The target is a Uma2 family endonuclease from an Armatimonadota bacterium.

Target sequence: MQTTLSTVFRKHFTRSEYHFLADSGLLRDAHYELLDGDILEKMPQKEPHGSLVMAIVFLMARLFGDEFVRCQMPVVLSNDGEPEPDVMVTNQPRTVYQNGSTPTSADARLVVVVAVSTFDYDTGDKATKYAQSGIADYWVVDVENRQLLVFRQASPSGYSMPIVLNDTDTVSPLANPNAVIPVKELLP

Starting minibinder: MSRSLLADLRGPDGTLVARVRLTQDDDDPRLFTARSLDGDDEMRLRLRLVPSDDDDPRRPGAEFEVA

A model of the two together, with the target as the first chain:
Amino acid sequence: MQTTLSTVFRKHFTRSEYHFLADSGLLRDAHYELLDGDILEKMPQKEPHGSLVMAIVFLMARLFGDEFVRCQMPVVLSNDGEPEPDVMVTNQPRTVYQNGSTPTSADARLVVVVAVSTFDYDTGDKATKYAQSGIADYWVVDVENRQLLVFRQASPSGYSMPIVLNDTDTVSPLANPNAVIPVKELLP
Amino acid sequence: MSRSLLADLRGPDGTLVARVRLTQDDDDPRLFTARSLDGDDEMRLRLRLVPSDDDDPRRPGAEFEVA
Repeated sequence: MQTTLSTVFRKHFTRSEYHFLADSGLLRDAHYELLDGDILEKMPQKEPHGSLVMAIVFLMARLFGDEFVRCQMPVVLSNDGEPEPDVMVTNQPRTVYQNGSTPTSADARLVVVVAVSTFDYDTGDKATKYAQSGIADYWVVDVENRQLLVFRQASPSGYSMPIVLNDTDTVSPLANPNAVIPVKELLP
Repeated sequence: MSRSLLADLRGPDGTLVARVRLTQDDDDPRLFTARSLDGDDEMRLRLRLVPSDDDDPRRPGAEFEVA
């Protein structure tokens, strides 16, 4: 037994514990999210990520109403998962949450993430957590390859293989099937 | 008033090292007293928020180190 132990320890955090740290002021130096019990620092935004996020926010506001669109705000997936997706369309207006509550996965009609350096994570472990929470429509914008990955058919094991769309294709949200979006509008 | 958390403290390889109650220091919110749930052992730990790496955005961002 190695009793000259590591001087560094890790802990799995629940949402309540994550918020305990936040309420203590410990998380104010950067932006964080909680996933699988890990507190992860979110990278500062750079172009073209930021301008694409804003374009998608305005697009979704046009399609769903601005009171149903959230930008880089938390969603509760589980007792140990609370990520902050770039864009989320909710089934409740923002006034529902102004008392301090946080939308759950049951409130989410669509989640869109703009992936640059985090693509493998956004299409891997994070996608699996969104699927396990029951989010039916999850889009990842692949900035490097200028394509859209559409994840659907959520199950406990993840989503089905994504539909891959390029700048000549269209896409419609499951929650608004009559809205036909040219995919090039979601790409740099 | 001191606030506390229950914790399974694990080493870098994920091996369970100790089960403790972490009590936050009244003056420095980064400091915790870890008291063993199975005995009277205790130690001081500092919560350290480790910045993410562009090459590994999934690495843990929070660690406790012996103070």

Every structure and binding effect described here is computed, not measured.

## Variant 1: Pro29

What happens when the binder's proline 29 is swapped to arginine?

Result: Predicted affinity holds steady, so the starting design remains the template. Like proline, this loop arginine rests against target Leu26. It also reaches target Gly25, but a positive charge near target Arg28 and a hydrogen bond lost at binder Ser52 may offset that.

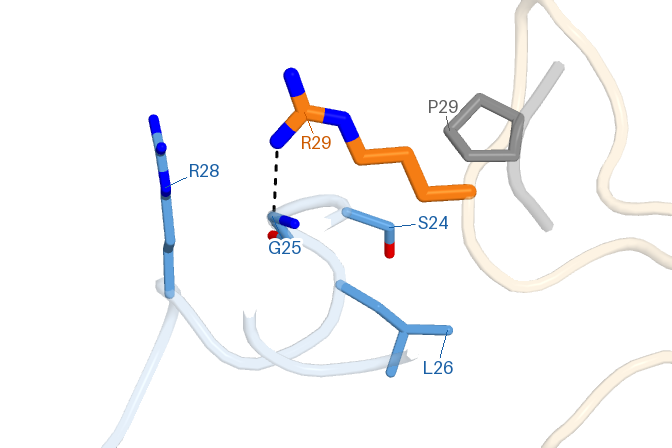
Proline 29 (gray) to arginine (orange), with target Gly25, Leu26 and Arg28 in blue. Dashes in these pictures mark polar contacts in a single prediction; some don't hold up in repeat predictions, and the text doesn't count them.

## Variant 2: Arg59

Does swapping arginine 59 to tyrosine matter?

Result: Expected binding is about the same, and the template stays. The loop arginine has no lasting target contact, and tyrosine only grazes target Arg10.

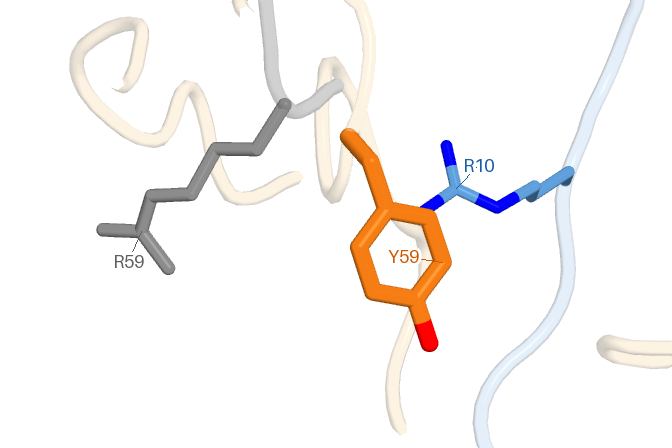
Arginine 59 to tyrosine, beside target Arg10.

## Variant 3: Leu9 and Gly61

How about leucine 9 to tyrosine together with glycine 61 to tyrosine?

Result: Predicted affinity falls sharply, and both swaps are dropped. In the template, Leu9 lies against target Phe9 and Gly61 brushes target Ile39. The variant cannot be placed reliably; crowding by either new ring is a possible cause.

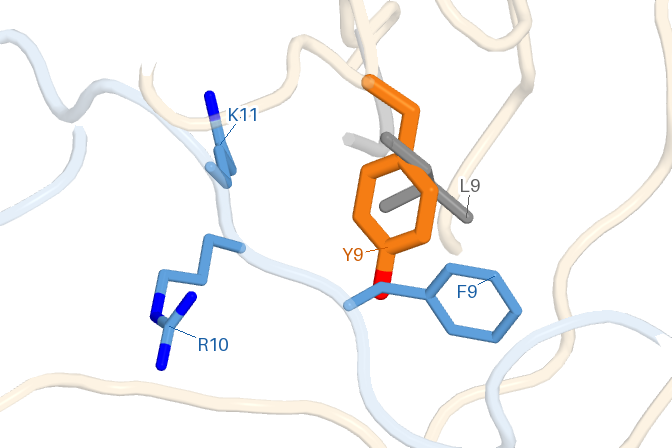
Leucine 9 to tyrosine, overlaid on the template's pose near target Phe9, Arg10 and Lys11.

## Variant 4: Glu63

What does glutamate 63 to methionine do in the binder's fifth strand?

Result: The swap is predicted to destabilize the complex and is discarded. Both side chains meet target Val8. The cost may lie elsewhere, since binder Leu5 and Leu6 lose their contacts with target Lys11.

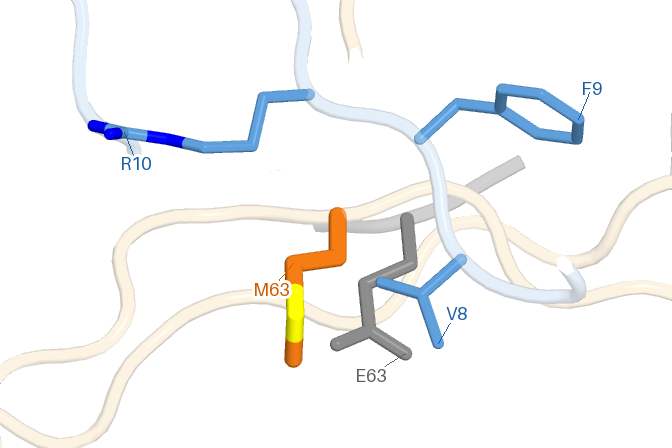
Glutamate 63 to methionine, with target Val8, Phe9 and Arg10.

## Variant 5: Arg3 and Leu47

What follows from arginine 3 to methionine plus leucine 47 to glycine?

Result: A much weaker binder is expected, so the template stands. There, Arg3 leans on target Phe20 and Leu47 on target Leu21, both in a helix. The variant has no dependable placement. Glycine removes a hydrophobic side chain and may loosen the fourth strand, though either swap could be responsible.

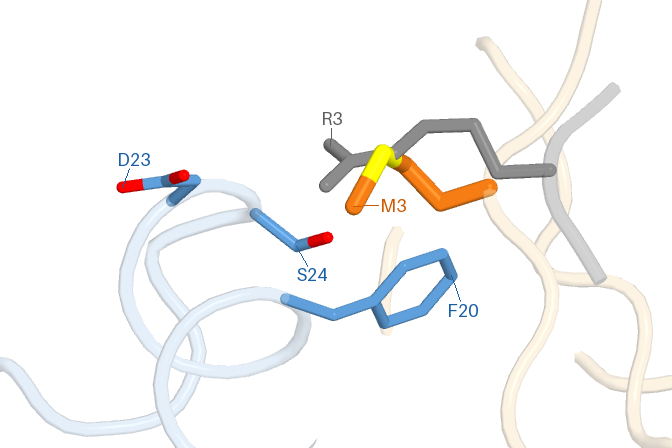
Arginine 3 to methionine, overlaid on the template's pose near target Phe20, Asp23 and Ser24.

## Variant 6: Gly11 and Ser52

How do two loop swaps fare, glycine 11 to glutamate and serine 52 to alanine?

Result: Predicted affinity rises, and this variant becomes the template. Glu11 settles against target Ser6, which glycine only skimmed. Ser52 hydrogen-bonded to the backbone of target Glu41; Ala52 bonds to that residue through its own backbone and nestles against it and target Met43. Closer packing at either loop could explain the gain.

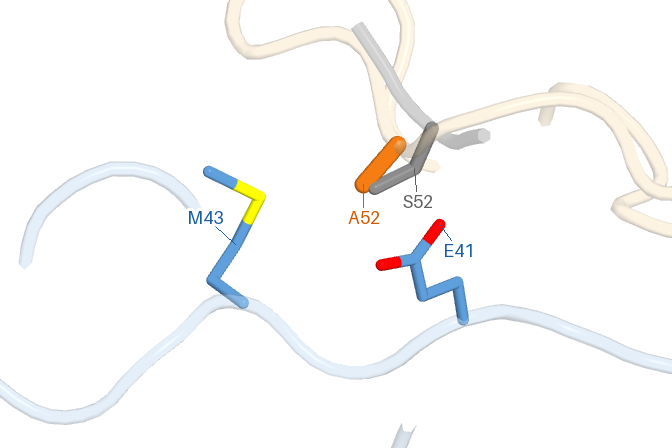
Serine 52 to alanine, with target Glu41 and Met43.

## Variant 7: Leu6 and Arg58

What if leucine 6 to alanine is paired with arginine 58 to phenylalanine?

Result: The pair is predicted to destabilize the complex severely and is dropped. In the template, Leu6's backbone hydrogen-bonds to target Lys11, while Arg58 meets target Tyr121 and forms a salt bridge with target Asp125. Phenylalanine cannot make that bridge, a plausible cause, but the swaps are not separated and the variant's position is uncertain.

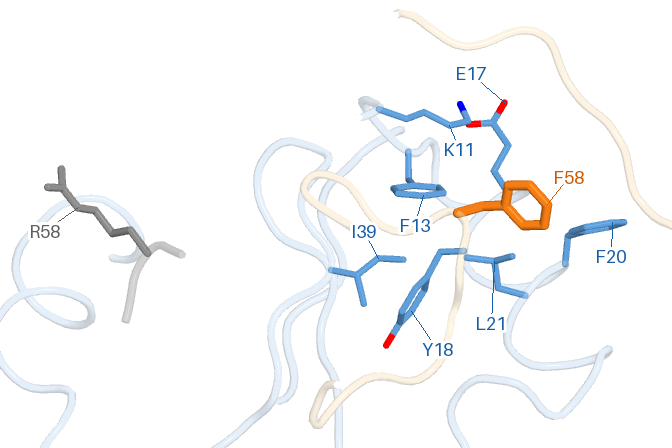
Arginine 58 to phenylalanine, overlaid on the template's pose, with target residues including Phe13, Phe20 and Ile39.

## Variant 8: Asp41

Does the binder's aspartate 41 to glutamate make a difference?

Result: Predicted affinity is essentially unchanged, and the template is retained. Neither acid makes sustained contact with the target from this loop.

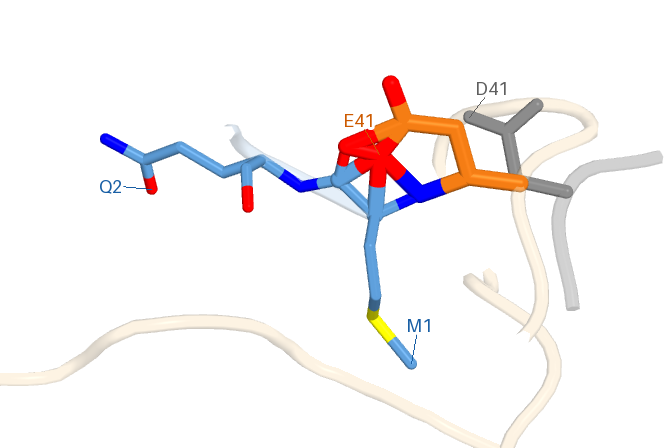
Aspartate 41 to glutamate, with target Met1 and Gln2.

## Variant 9: Glu65

What comes of glutamate 65 to leucine?

Result: The complex is predicted to be about as stable as before, so glutamate stays. Leucine sits against target Val8, which glutamate only brushes, but this extra fifth-strand contact brings no evident benefit.

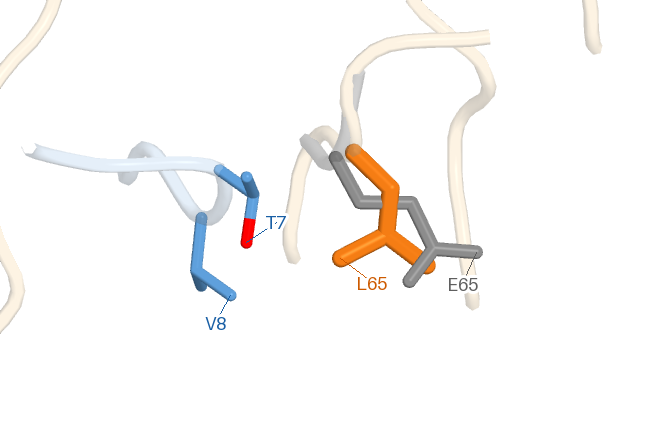
Glutamate 65 to leucine, beside target Thr7 and Val8.

## Variant 10: Ala34

How does alanine 34 to tryptophan play out in the third strand?

Result: This variant is expected to be a weaker binder and is set aside. Alanine has no steady target partner, whereas tryptophan reaches target Phe9, and binder Phe32 gains target Phe20. These added contacts do not explain the decline.

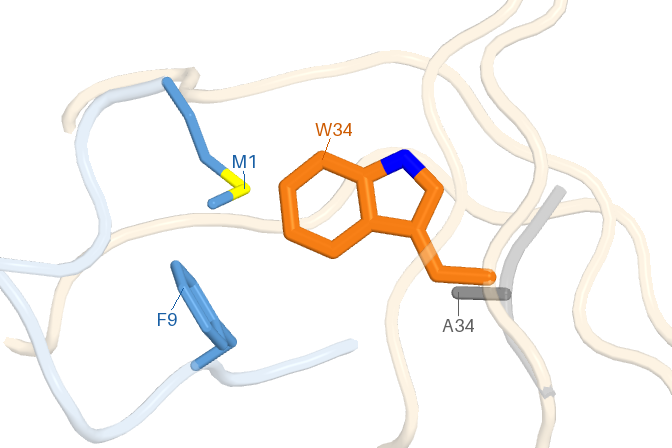
Alanine 34 to tryptophan, with target Met1 and Phe9.

## Variant 11: Leu9

What is the effect of leucine 9 to glutamate?

Result: Predicted affinity falls steeply, and leucine is kept. Glutamate gives up the contact with target Phe9, and the binder shifts. Binder Val17 also leaves that ring, and the backbone hydrogen bond between binder Arg10 and target Arg10 disappears. A charge probably suits this hydrophobic patch poorly.

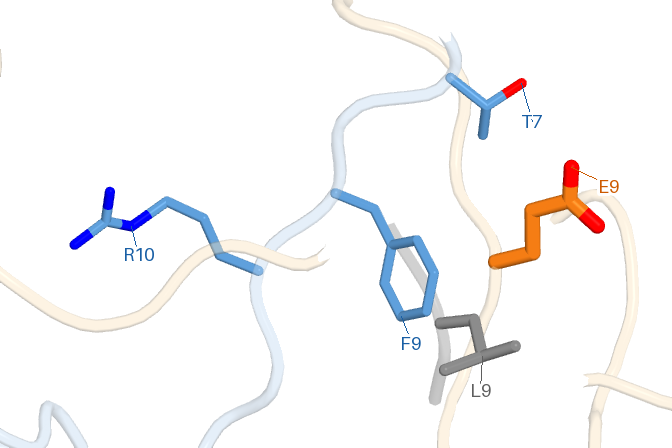
Leucine 9 to glutamate, with target Thr7, Phe9 and Arg10.

## Variant 12: Ala62 and Phe64

What about alanine 62 to phenylalanine with phenylalanine 64 to isoleucine?

Result: Expect a far weaker binder; neither swap is kept. The template's Ala62 touches target Ile39, while Phe64 lies against target Lys11 and Phe13 and pairs backbones with target Phe9. Moving the bulk along the strand may spoil that fit, though no trustworthy arrangement emerges to show how.

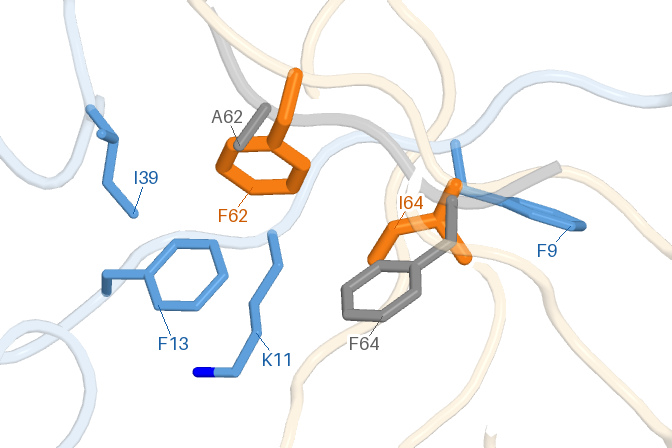
Alanine 62 to phenylalanine and phenylalanine 64 to isoleucine, with target Phe9, Lys11, Phe13 and Ile39.

## Variant 13: Ala62

How does alanine 62 to glutamate fare?

Result: It is predicted to destabilize the complex greatly, so alanine remains. In place of alanine's packing on target Ile39, Glu62 contacts target Phe13 and hydrogen-bonds to target Arg10 and Ile39. However, its charge sits near target Asp38, and binder Ala52 and Arg58 lose contacts. Repulsion and those losses may outweigh the new bonds.

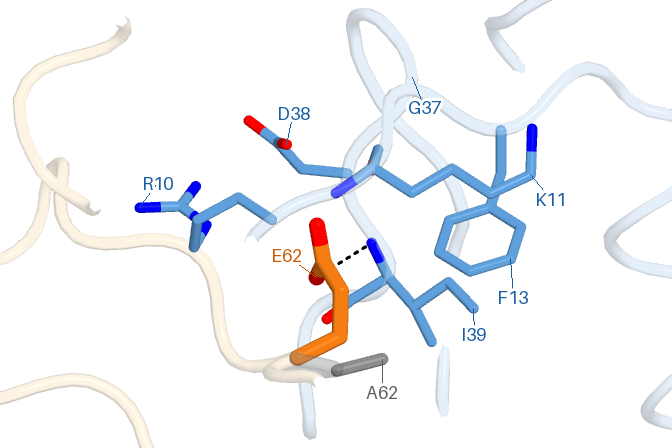
Alanine 62 to glutamate, with target Arg10, Phe13, Asp38 and Ile39.

## Variant 14: Glu11 and Ala52

What happens with glutamate 11 to aspartate and alanine 52 to asparagine?

Result: Predicted affinity falls, leaving the template in place. The shorter Asp11 only grazes target Ser6, and Asn52 loses alanine's hydrogen bond and close fit at target Glu41 and Met43. Either loosened loop could account for the drop.

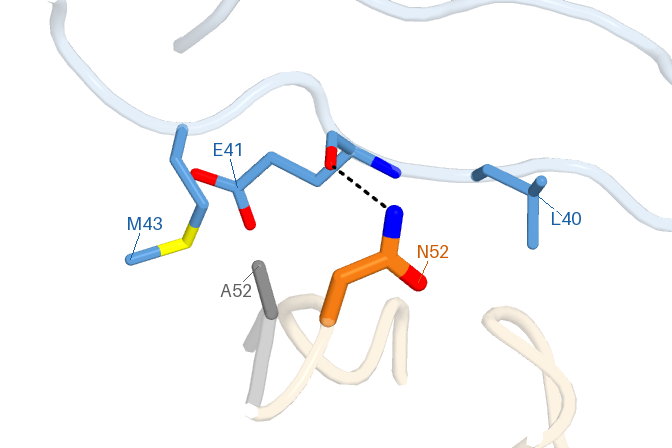
Alanine 52 to asparagine, with target Leu40, Glu41 and Met43.

## Variant 15: Gly61

What does glycine 61 to alanine do?

Result: The swap is predicted to stabilize the complex and joins the template. Ala61 keeps glycine's backbone hydrogen bond with target Ile39 and adds contact with target Tyr32. Binder Ala62 trades target Ile39 for Phe13, while binder Val66 loses its backbone bond to target Thr7. The methyl group may fill a small gap and steady the loop.

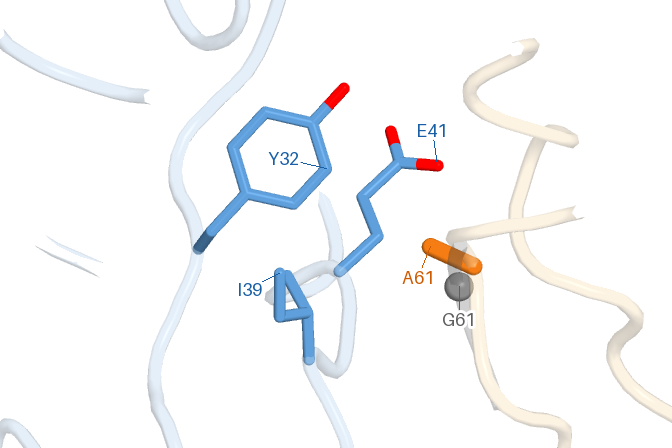
Glycine 61 to alanine, with target Tyr32, Ile39 and Glu41.

## Variant 16: Gln24

How does glutamine 24 to lysine fare in the second strand?

Result: A weaker binder is expected, and glutamine stays. Both residues lie against target Phe20, but lysine lacks glutamine's hydrogen bond to target Ser24, which is the likely cost.

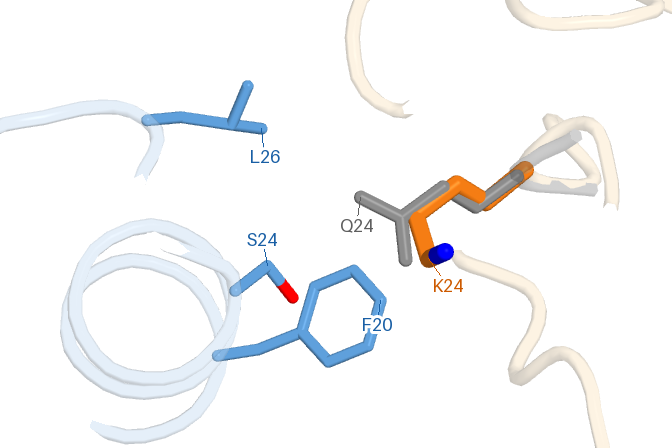
Glutamine 24 to lysine, with target Phe20, Ser24 and Leu26.

## What the predictions favor

The best design is variant 15, carrying glycine 11 to glutamate, serine 52 to alanine and glycine 61 to alanine. Its predicted affinity is far above the starting design's, and its interface is modelled with confidence.

Final sequence: MSRSLLADLREPDGTLVARVRLTQDDDDPRLFTARSLDGDDEMRLRLRLVPADDDDPRRPAAEFEVA

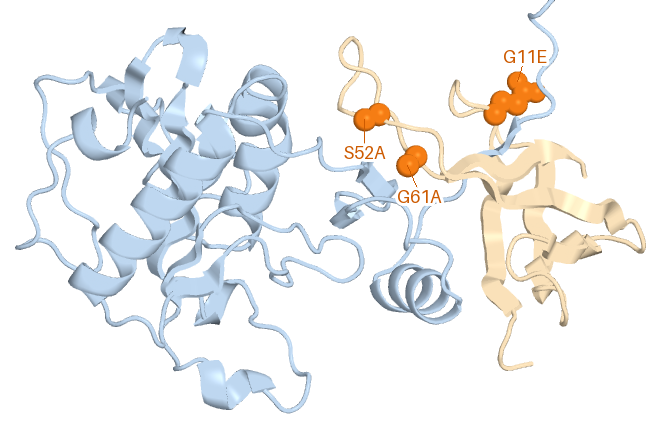
The final complex, with the target pale blue, the binder pale orange and the changed side chains as orange spheres.

The predictions favor a binder that pairs backbones with the target through binder Arg10, Ala61 and Phe64, and covers its hydrophobic side chains. Binder Leu9, Val17 and Leu45 gather on target Phe9, while binder Leu5 and Leu47 meet target Phe20 and Leu21. Leucine is strongly preferred over glutamate at position 9. Keeping Leu47 and Phe64 also looks sensible, though both were changed only in paired swaps.

Alanine suits binder positions 52, 61 and 62, and glutamate suits 11, although the effects at 11 and 52 cannot be separated. Polar side chains appear useful where they have a partner: binder Gln24 with target Ser24 and, less certainly, binder Arg58 with target Asp125.

The predictions argue against glutamate at binder positions 9 and 62, tryptophan at 34, methionine at 63 and lysine at 24. Paired swaps also suggest caution with large rings at 9, 58, 61 and 62. An extra contact alone is no guarantee of higher predicted affinity; the favored changes are modest additions of packing in loops that already touch the target.